# Side-chain substitutions in a minibinder against a response regulator

The target is a response regulator, or possibly one domain of it.

Target sequence: MSAAQIHTIAIVDDDQGIREALDDLVKSCGYESRLFASAEEYLAYEAQSDIDCMLVDVKMPGLSGIELQAELNKQTAHPPMIFMTSFEDDRTRNAAMEGGAFAFLGKPVDVTKLLDHLEHALRS

Starting binder sequence: SPDEETLNALFRAFIQMLKDFKKEKGTPDKPSKKEIRDLLKEFREKYKDKADPKIVERVISFFEYIMLN

This is the structural model for those sequences.
């Protein structure tokens, strides 16, 4: 019965084109999605417990993806976070991974690597 | 809808082309921009007469947007 659970992926990115593209991608793989244009939108979302994994942009207006991670780490639990960034510097990668990120990917996105990380994040 | 089913199938088809490409090259590295463009051209030729051209081009535009920018 539970083997047919449909996982819900949060997509947090201020770029509408990226949000819509990732929405199409994850749905094509049999997932559901919830789209957020900012870290603040996600933090205000009442049903975060329904989210099974997050795809999060690092650089956003307002709170960054790293700052979003820090806020979520104050909570008892939150879903695994996969970061995406156009800025692949070592300090940002290290901050994300030290904060417990599941994975950290550069843009332009390697789609097969993203999907592999997503699959593994959901199997835990 | 039939259009959604076609879109999803074509997304999966190109994803499989990417997986096959990486396996054949023996590399975990993301394909180069030229390699992505060549794969998209091959995808277009393979499906241009097998599926709705609007949907084929939507898939191509998606992968151009996410993988080349």

All structures and outcomes here are computed rather than measured, so real binding may differ.

## Trial 1

Is predicted binding to the target worse or better with the binder substitution R58V?

Worse, so the starting design remains the current lead. R58, in the binder's third helix, forms a salt bridge with target D24. Valine is short and uncharged and cannot replace that pairing. This is the likely cause, although the variant has no reliable modelled placement on the target.

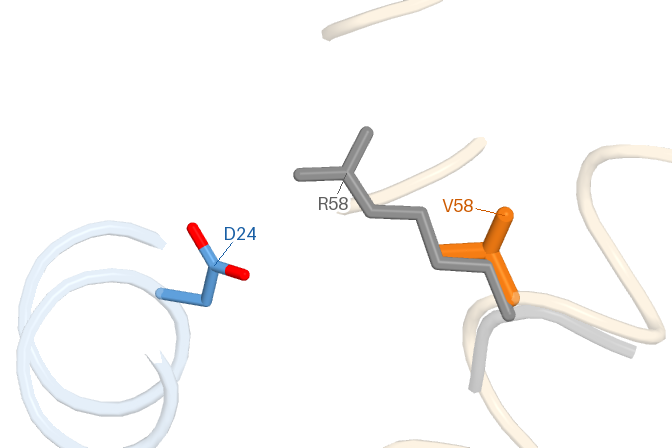
R58V near target D24, with the old side chain in gray, the new one in orange and the target residue in blue. These views use one predicted model apiece and draw its polar contacts as dashes; some don't hold up in repeat predictions, and the text doesn't count them.

## Trial 2

Do I15G and L68Y together undermine the current lead's predicted binding?

Yes, they undermine it, and neither is kept. I15 in the binder's first helix rests against target L115, while L68 in its third helix only grazes target P108. How the variant sits on the target is uncertain. Glycine removes a side chain and tends to destabilize helices, and tyrosine adds bulk, so either could be responsible.

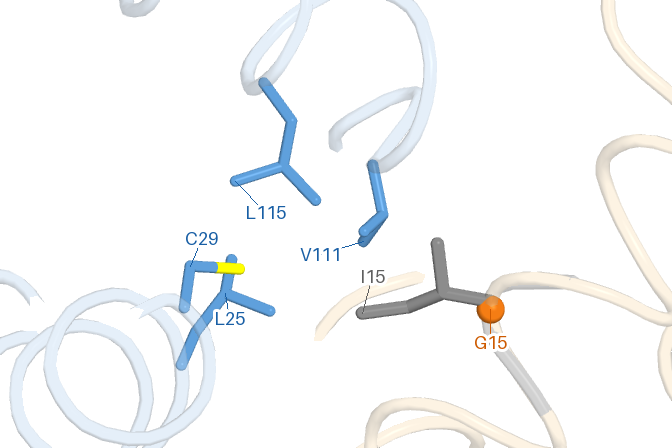
I15G, with the variant overlaid on the earlier design's pose, near target L25, C29, V111 and L115.

## Trial 3

Should K19R be considered a gain-of-binding variant in the model?

Yes, it gains a great deal and becomes the current lead. In the binder's first helix, K19 makes only glancing contact with target T112. Arginine lies against T112 and forms a salt bridge with target D116. Both side chains are positive, so the benefit probably comes from arginine's longer reach and broad guanidinium group, which pairs well with a carboxylate.

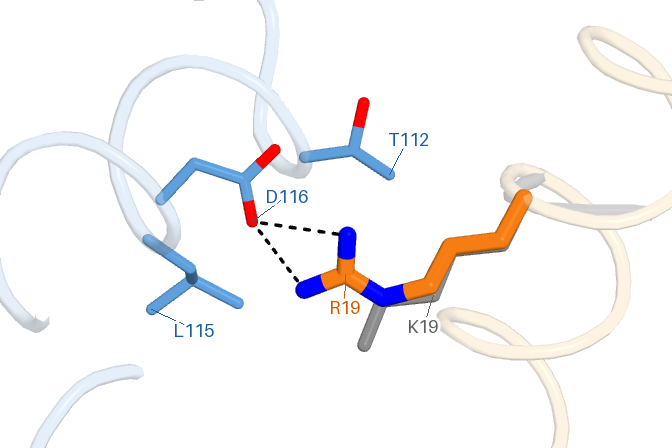
K19R with target T112, L115 and D116.

## Trial 4

Do K22Y and R58V together push the predicted affinity up or down?

Down, by a wide margin, and both are discarded. K22 in the binder's first helix makes a salt bridge with target D110 and a hydrogen bond to target T112, while binder R58 pairs with target D24. The variant yields no dependable bound arrangement. Removing both positive charges plausibly explains the drop, but the share due to K22Y is not isolated.

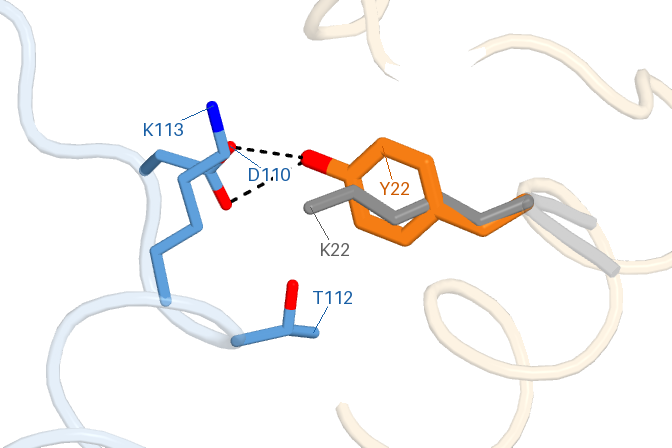
K22Y with target D110, T112 and K113.

## Trial 5

Is modelled binding worse or better with Y65R and I66L?

Worse, and the current lead stands. In the binder's third helix, Y65 hydrogen-bonds to target D15 and covers target G17 and I18, whereas arginine retains only the G17 contact. Next door, leucine preserves I66's backbone hydrogen bond with target V109, but its packing shifts from target L22 and V109 to A21, L22 and L25. A charge may be unwelcome on this largely nonpolar surface, though this trial cannot separate the substitutions.

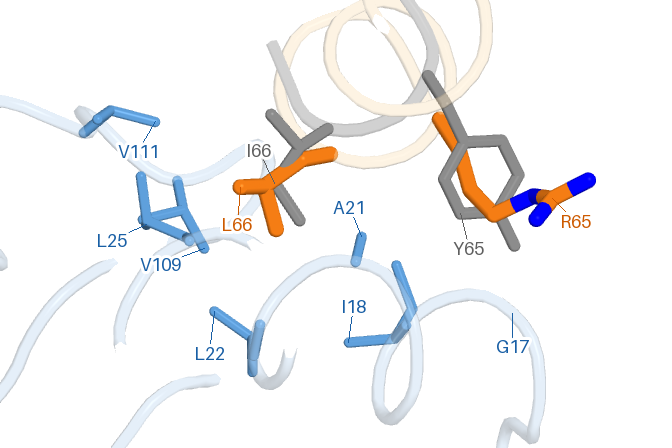
Y65R and I66L with target G17, I18, A21, L22, L25, V109 and V111.

## Trial 6

Does P28D undermine what the current lead is predicted to do well?

No, it builds on it and is carried forward. P28, in a binder loop, only brushes target D110 and K113. Aspartate settles against K113, although it also approaches the like charge of target D116. Attraction to the lysine may outweigh that repulsion, and replacing proline may also let the loop adjust.

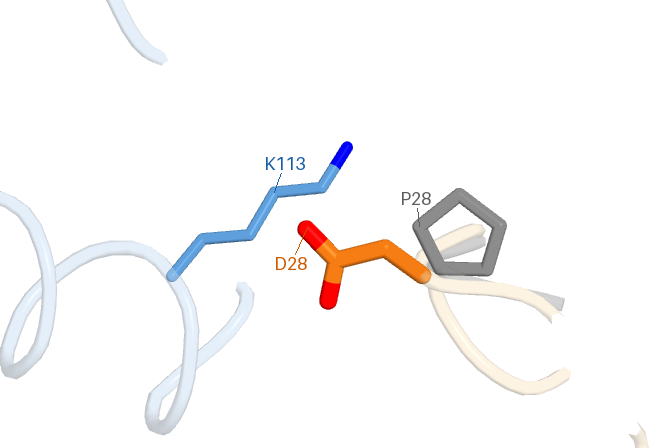
P28D with target K113.

## Trial 7

Should I15T count as a predicted gain-of-binding variant?

No, it is roughly neutral, and I15 stays. The binder's isoleucine sits against target L115, while the smaller, more polar threonine only skims target V111, T112 and L115. Close packing here therefore seems dispensable. That suggests the loss in trial 2 involves something beyond the L115 contact, such as glycine's flexibility or the accompanying tyrosine.

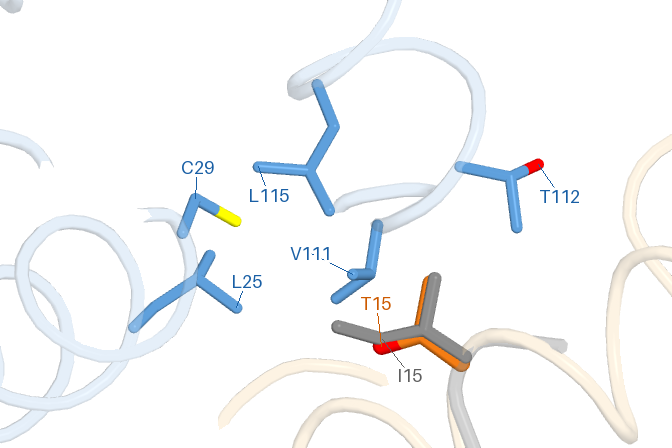
I15T with target L25, C29, V111, T112 and L115.

## Trial 8

Which way does K22D push the expected affinity, up or down?

Sharply down, so K22 is retained. Aspartate still hydrogen-bonds to target T112 but loses the salt bridge with target D110. Elsewhere, binder R19 stops packing against T112, binder L18 gains contact with target V111, and binder D28 gains a backbone hydrogen bond to target K113. These additions apparently cannot offset reversing the charge beside an acidic target residue.

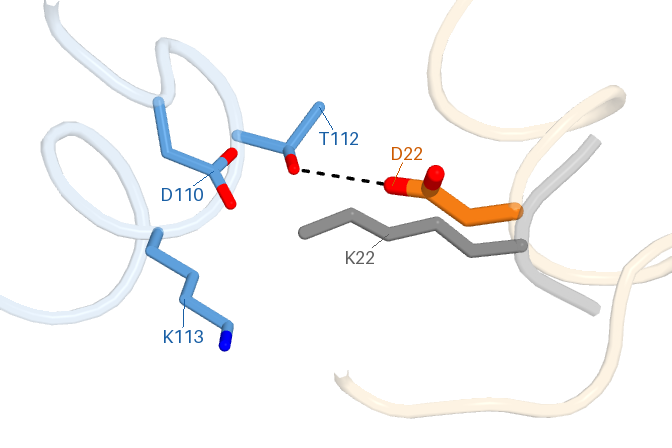
K22D with target D110, T112 and K113.

## Trial 9

Is computed binding worse or better with D29G?

Far worse, and the substitution is dropped. This binder loop position has only marginal contact with target D110, whether it holds aspartate or glycine, so the contacts do not explain the result. One possibility is that glycine loosens the loop that presents binder D28 and K30 to the target.

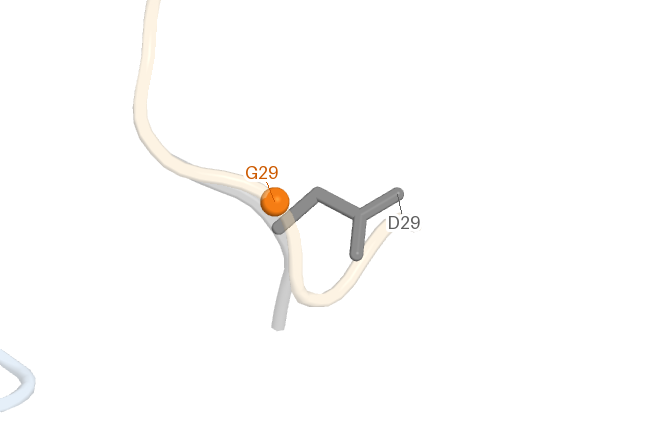
D29G, with no target residue close enough to be drawn.

## Trial 10

Does R19T undermine the current lead's modelled hold on the target?

Yes, it weakens it, and R19 stays. The binder's arginine leans on target T112 and pairs with target D116. Threonine scarcely reaches T112 and has no charge to offer D116. Together with the lysine comparison in trial 3, this suggests that the position needs both positive charge and arginine's reach or shape.

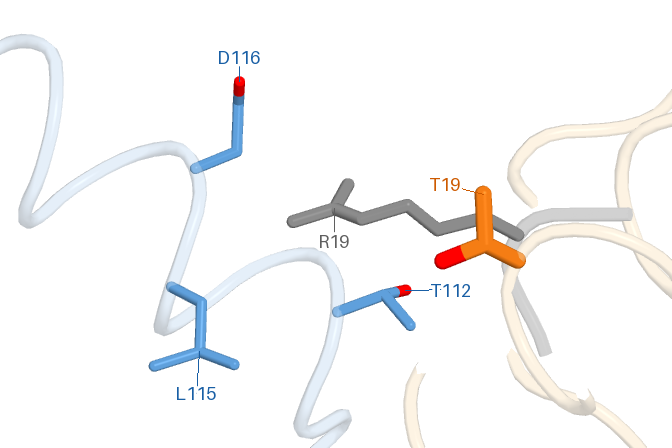
R19T with target T112, L115 and D116.

## Trial 11

Is I66L on its own predicted to be a gain-of-binding variant?

No, binding comes out about the same, and I66 is kept. The binder's isoleucine contacts target L22 and V109 and shares a backbone hydrogen bond with V109. Leucine instead meets target A21, L22 and V111, without that bond in this model. One set of nonpolar contacts seems to stand in for another, which points to Y65R as the likelier source of the loss in trial 5.

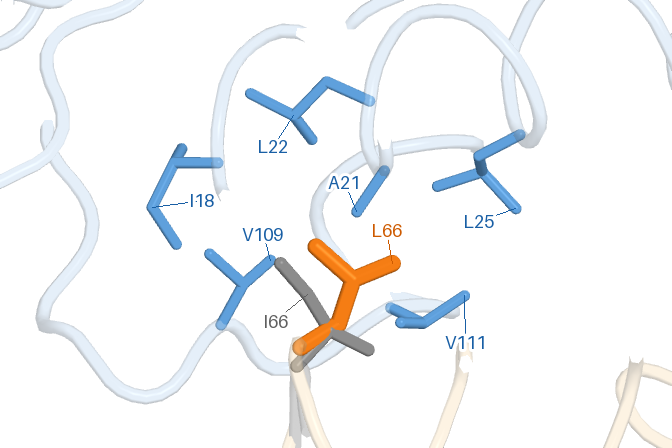
I66L with target I18, A21, L22, L25, V109 and V111.

## Trial 12

Would you expect F63W to move the modelled affinity up or down?

Down, leaving the current lead in place. Either ring, projecting from the binder's third helix, rests on target V111. With tryptophan, however, binder I66 loses both its packing and its backbone hydrogen bond with target V109. The larger ring probably wedges this end of the helix away from the target loop.

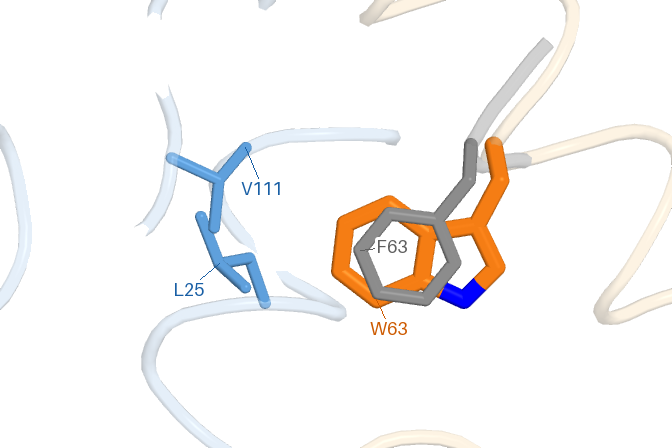
F63W with target L25 and V111.

## Trial 13

Is predicted binding worse or better with Y65S?

Neither; it is essentially unchanged, and Y65 remains. In the current lead, the tyrosine lies over target G17 and I18 without its earlier hydrogen bond to target D15. Serine only just reaches I18. The ring thus appears to add little, and any harm from arginine in trial 5 would more plausibly reflect its charge or length than the missing ring.

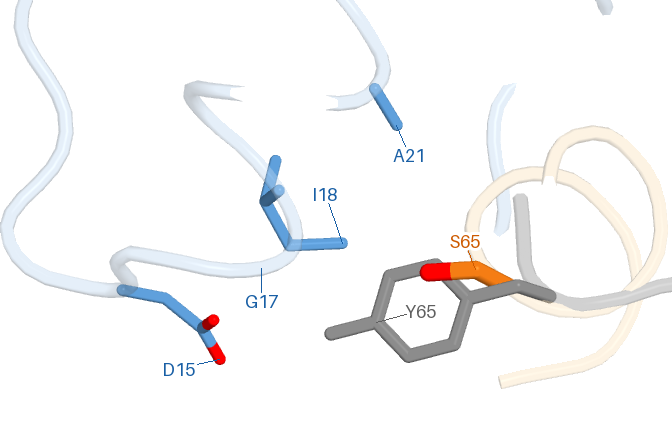
Y65S with target D15, G17, I18 and A21.

## Trial 14

Do F11I and F62V together undermine the current lead's predicted binding?

No, they improve it greatly, and this variant becomes the current lead. In the binder's first helix, I11 keeps F11's contacts with target D24 and S28. In its third helix, V62 meets target A21 and D24, where F62 meets A21 and L25. Meanwhile, binder F63 and I66 both gain packing against target L25, and I66 also reaches target V111. The smaller side chains may let their neighbors settle onto the hydrophobic surface, but neither substitution can be credited alone.

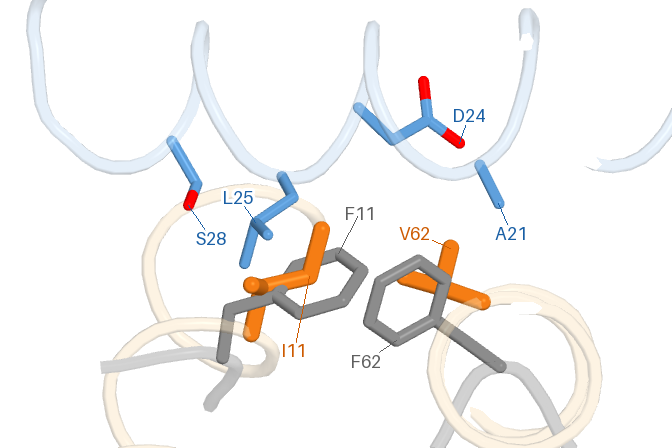
F11I and F62V with target A21, D24, L25 and S28.

## Trial 15

Should I15V with I66L be considered a gain-of-binding variant in the model?

No, the pair is about neutral and is not adopted. Binder V15 keeps I15's contact with target L115 but loses the one with target L25. Binder L66 gives up packing against target V109 while preserving the backbone hydrogen bond and the other nonpolar contacts. Binder I11 replaces F63 against target L25, and binder Y65 leaves target A21. The hydrophobic surface seems able to absorb such modest reshuffling.

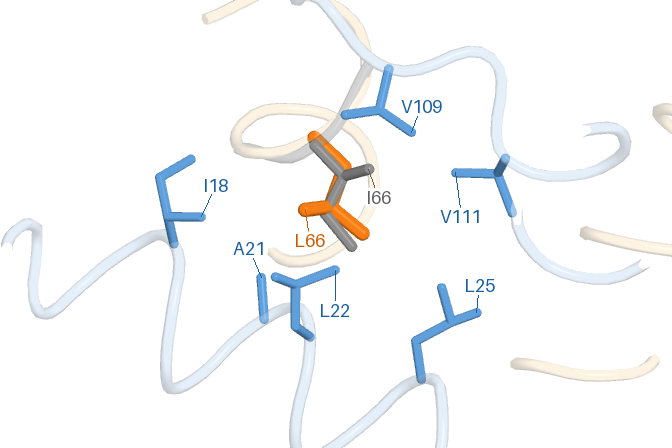
I66L with target I18, A21, L22, L25, V109 and V111.

## Trial 16

Does N8H push the computed affinity up or down?

Neither direction, it seems, so N8 stays. Early in the binder's first helix, asparagine touches target S28. Histidine holds that contact and extends to target K27. The added contact brings no hydrogen bond or salt bridge, which may be why it counts for little on this polar patch.

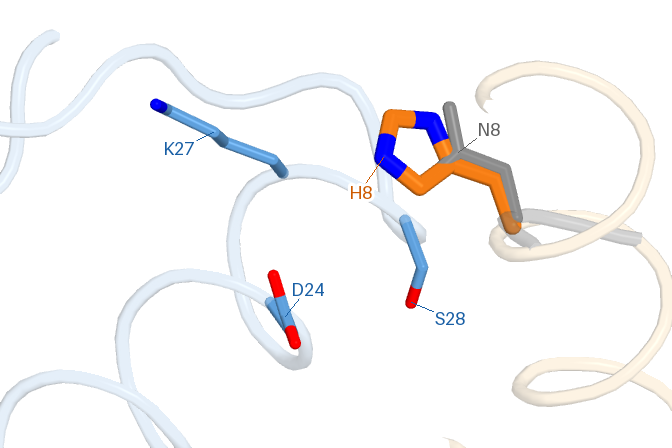
N8H with target D24, K27 and S28.

## Trial 17

Does L68M undermine what the current lead is predicted to do well?

No, it keeps pace, though it does not displace the current lead. Near the end of the binder's third helix, leucine and methionine alike only graze target P108. Binder I11 picks up a contact with target L25, to no evident benefit. Exchanging similar nonpolar side chains at the rim probably leaves the interface much as it is.

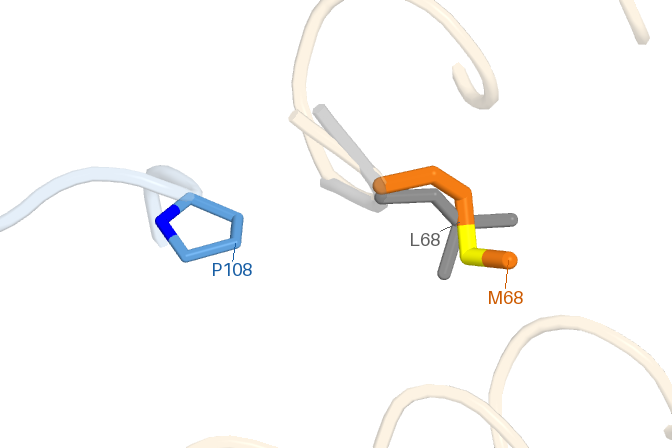
L68M with target P108.

## What this target wants from a binder

The best design overall is the variant from trial 14. It carries F11I, K19R, P28D and F62V, has a confidently modelled interface, and is predicted to bind far better than the start.

Final binder sequence: SPDEETLNALIRAFIQMLRDFKKEKGTDDKPSKKEIRDLLKEFREKYKDKADPKIVERVISVFEYIMLN

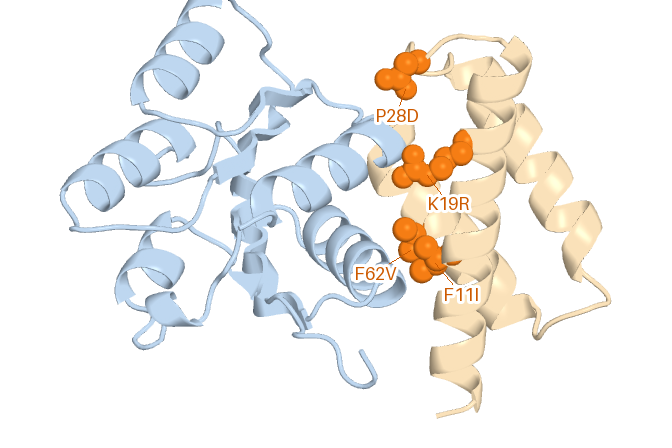
The whole final complex, with the target in pale blue, the binder in pale orange and the side chains that differ from the start as orange spheres.

The predictions favor long, positive binder side chains facing the target's aspartates: R19 with target D116, K22 with target D110, and R58 with target D24. Every variant that removes one of these charges fares worse, and arginine far outperforms lysine at position 19. In the binder's loop, aspartate is preferred over proline at 28 and over glycine at 29.

Between these charged pairs, the predictions favor closely fitted nonpolar side chains. Binder F63 and I66 cover target L25 and V111, and I66 also hydrogen-bonds through its backbone to target V109. Compact, branched residues at binder positions 11 and 62, tested only together, do much better than two phenylalanines. The binder has some latitude elsewhere, tolerating histidine at 8, threonine or valine at 15, serine at 65, leucine at 66 and methionine at 68.

The predictions argue against a negative charge at binder position 22, a short neutral residue at 19 or 58, tryptophan at 63 and glycine at 29. Glycine at 15, arginine at 65 and tyrosine at 68 also warrant caution, although each is tested only alongside another substitution.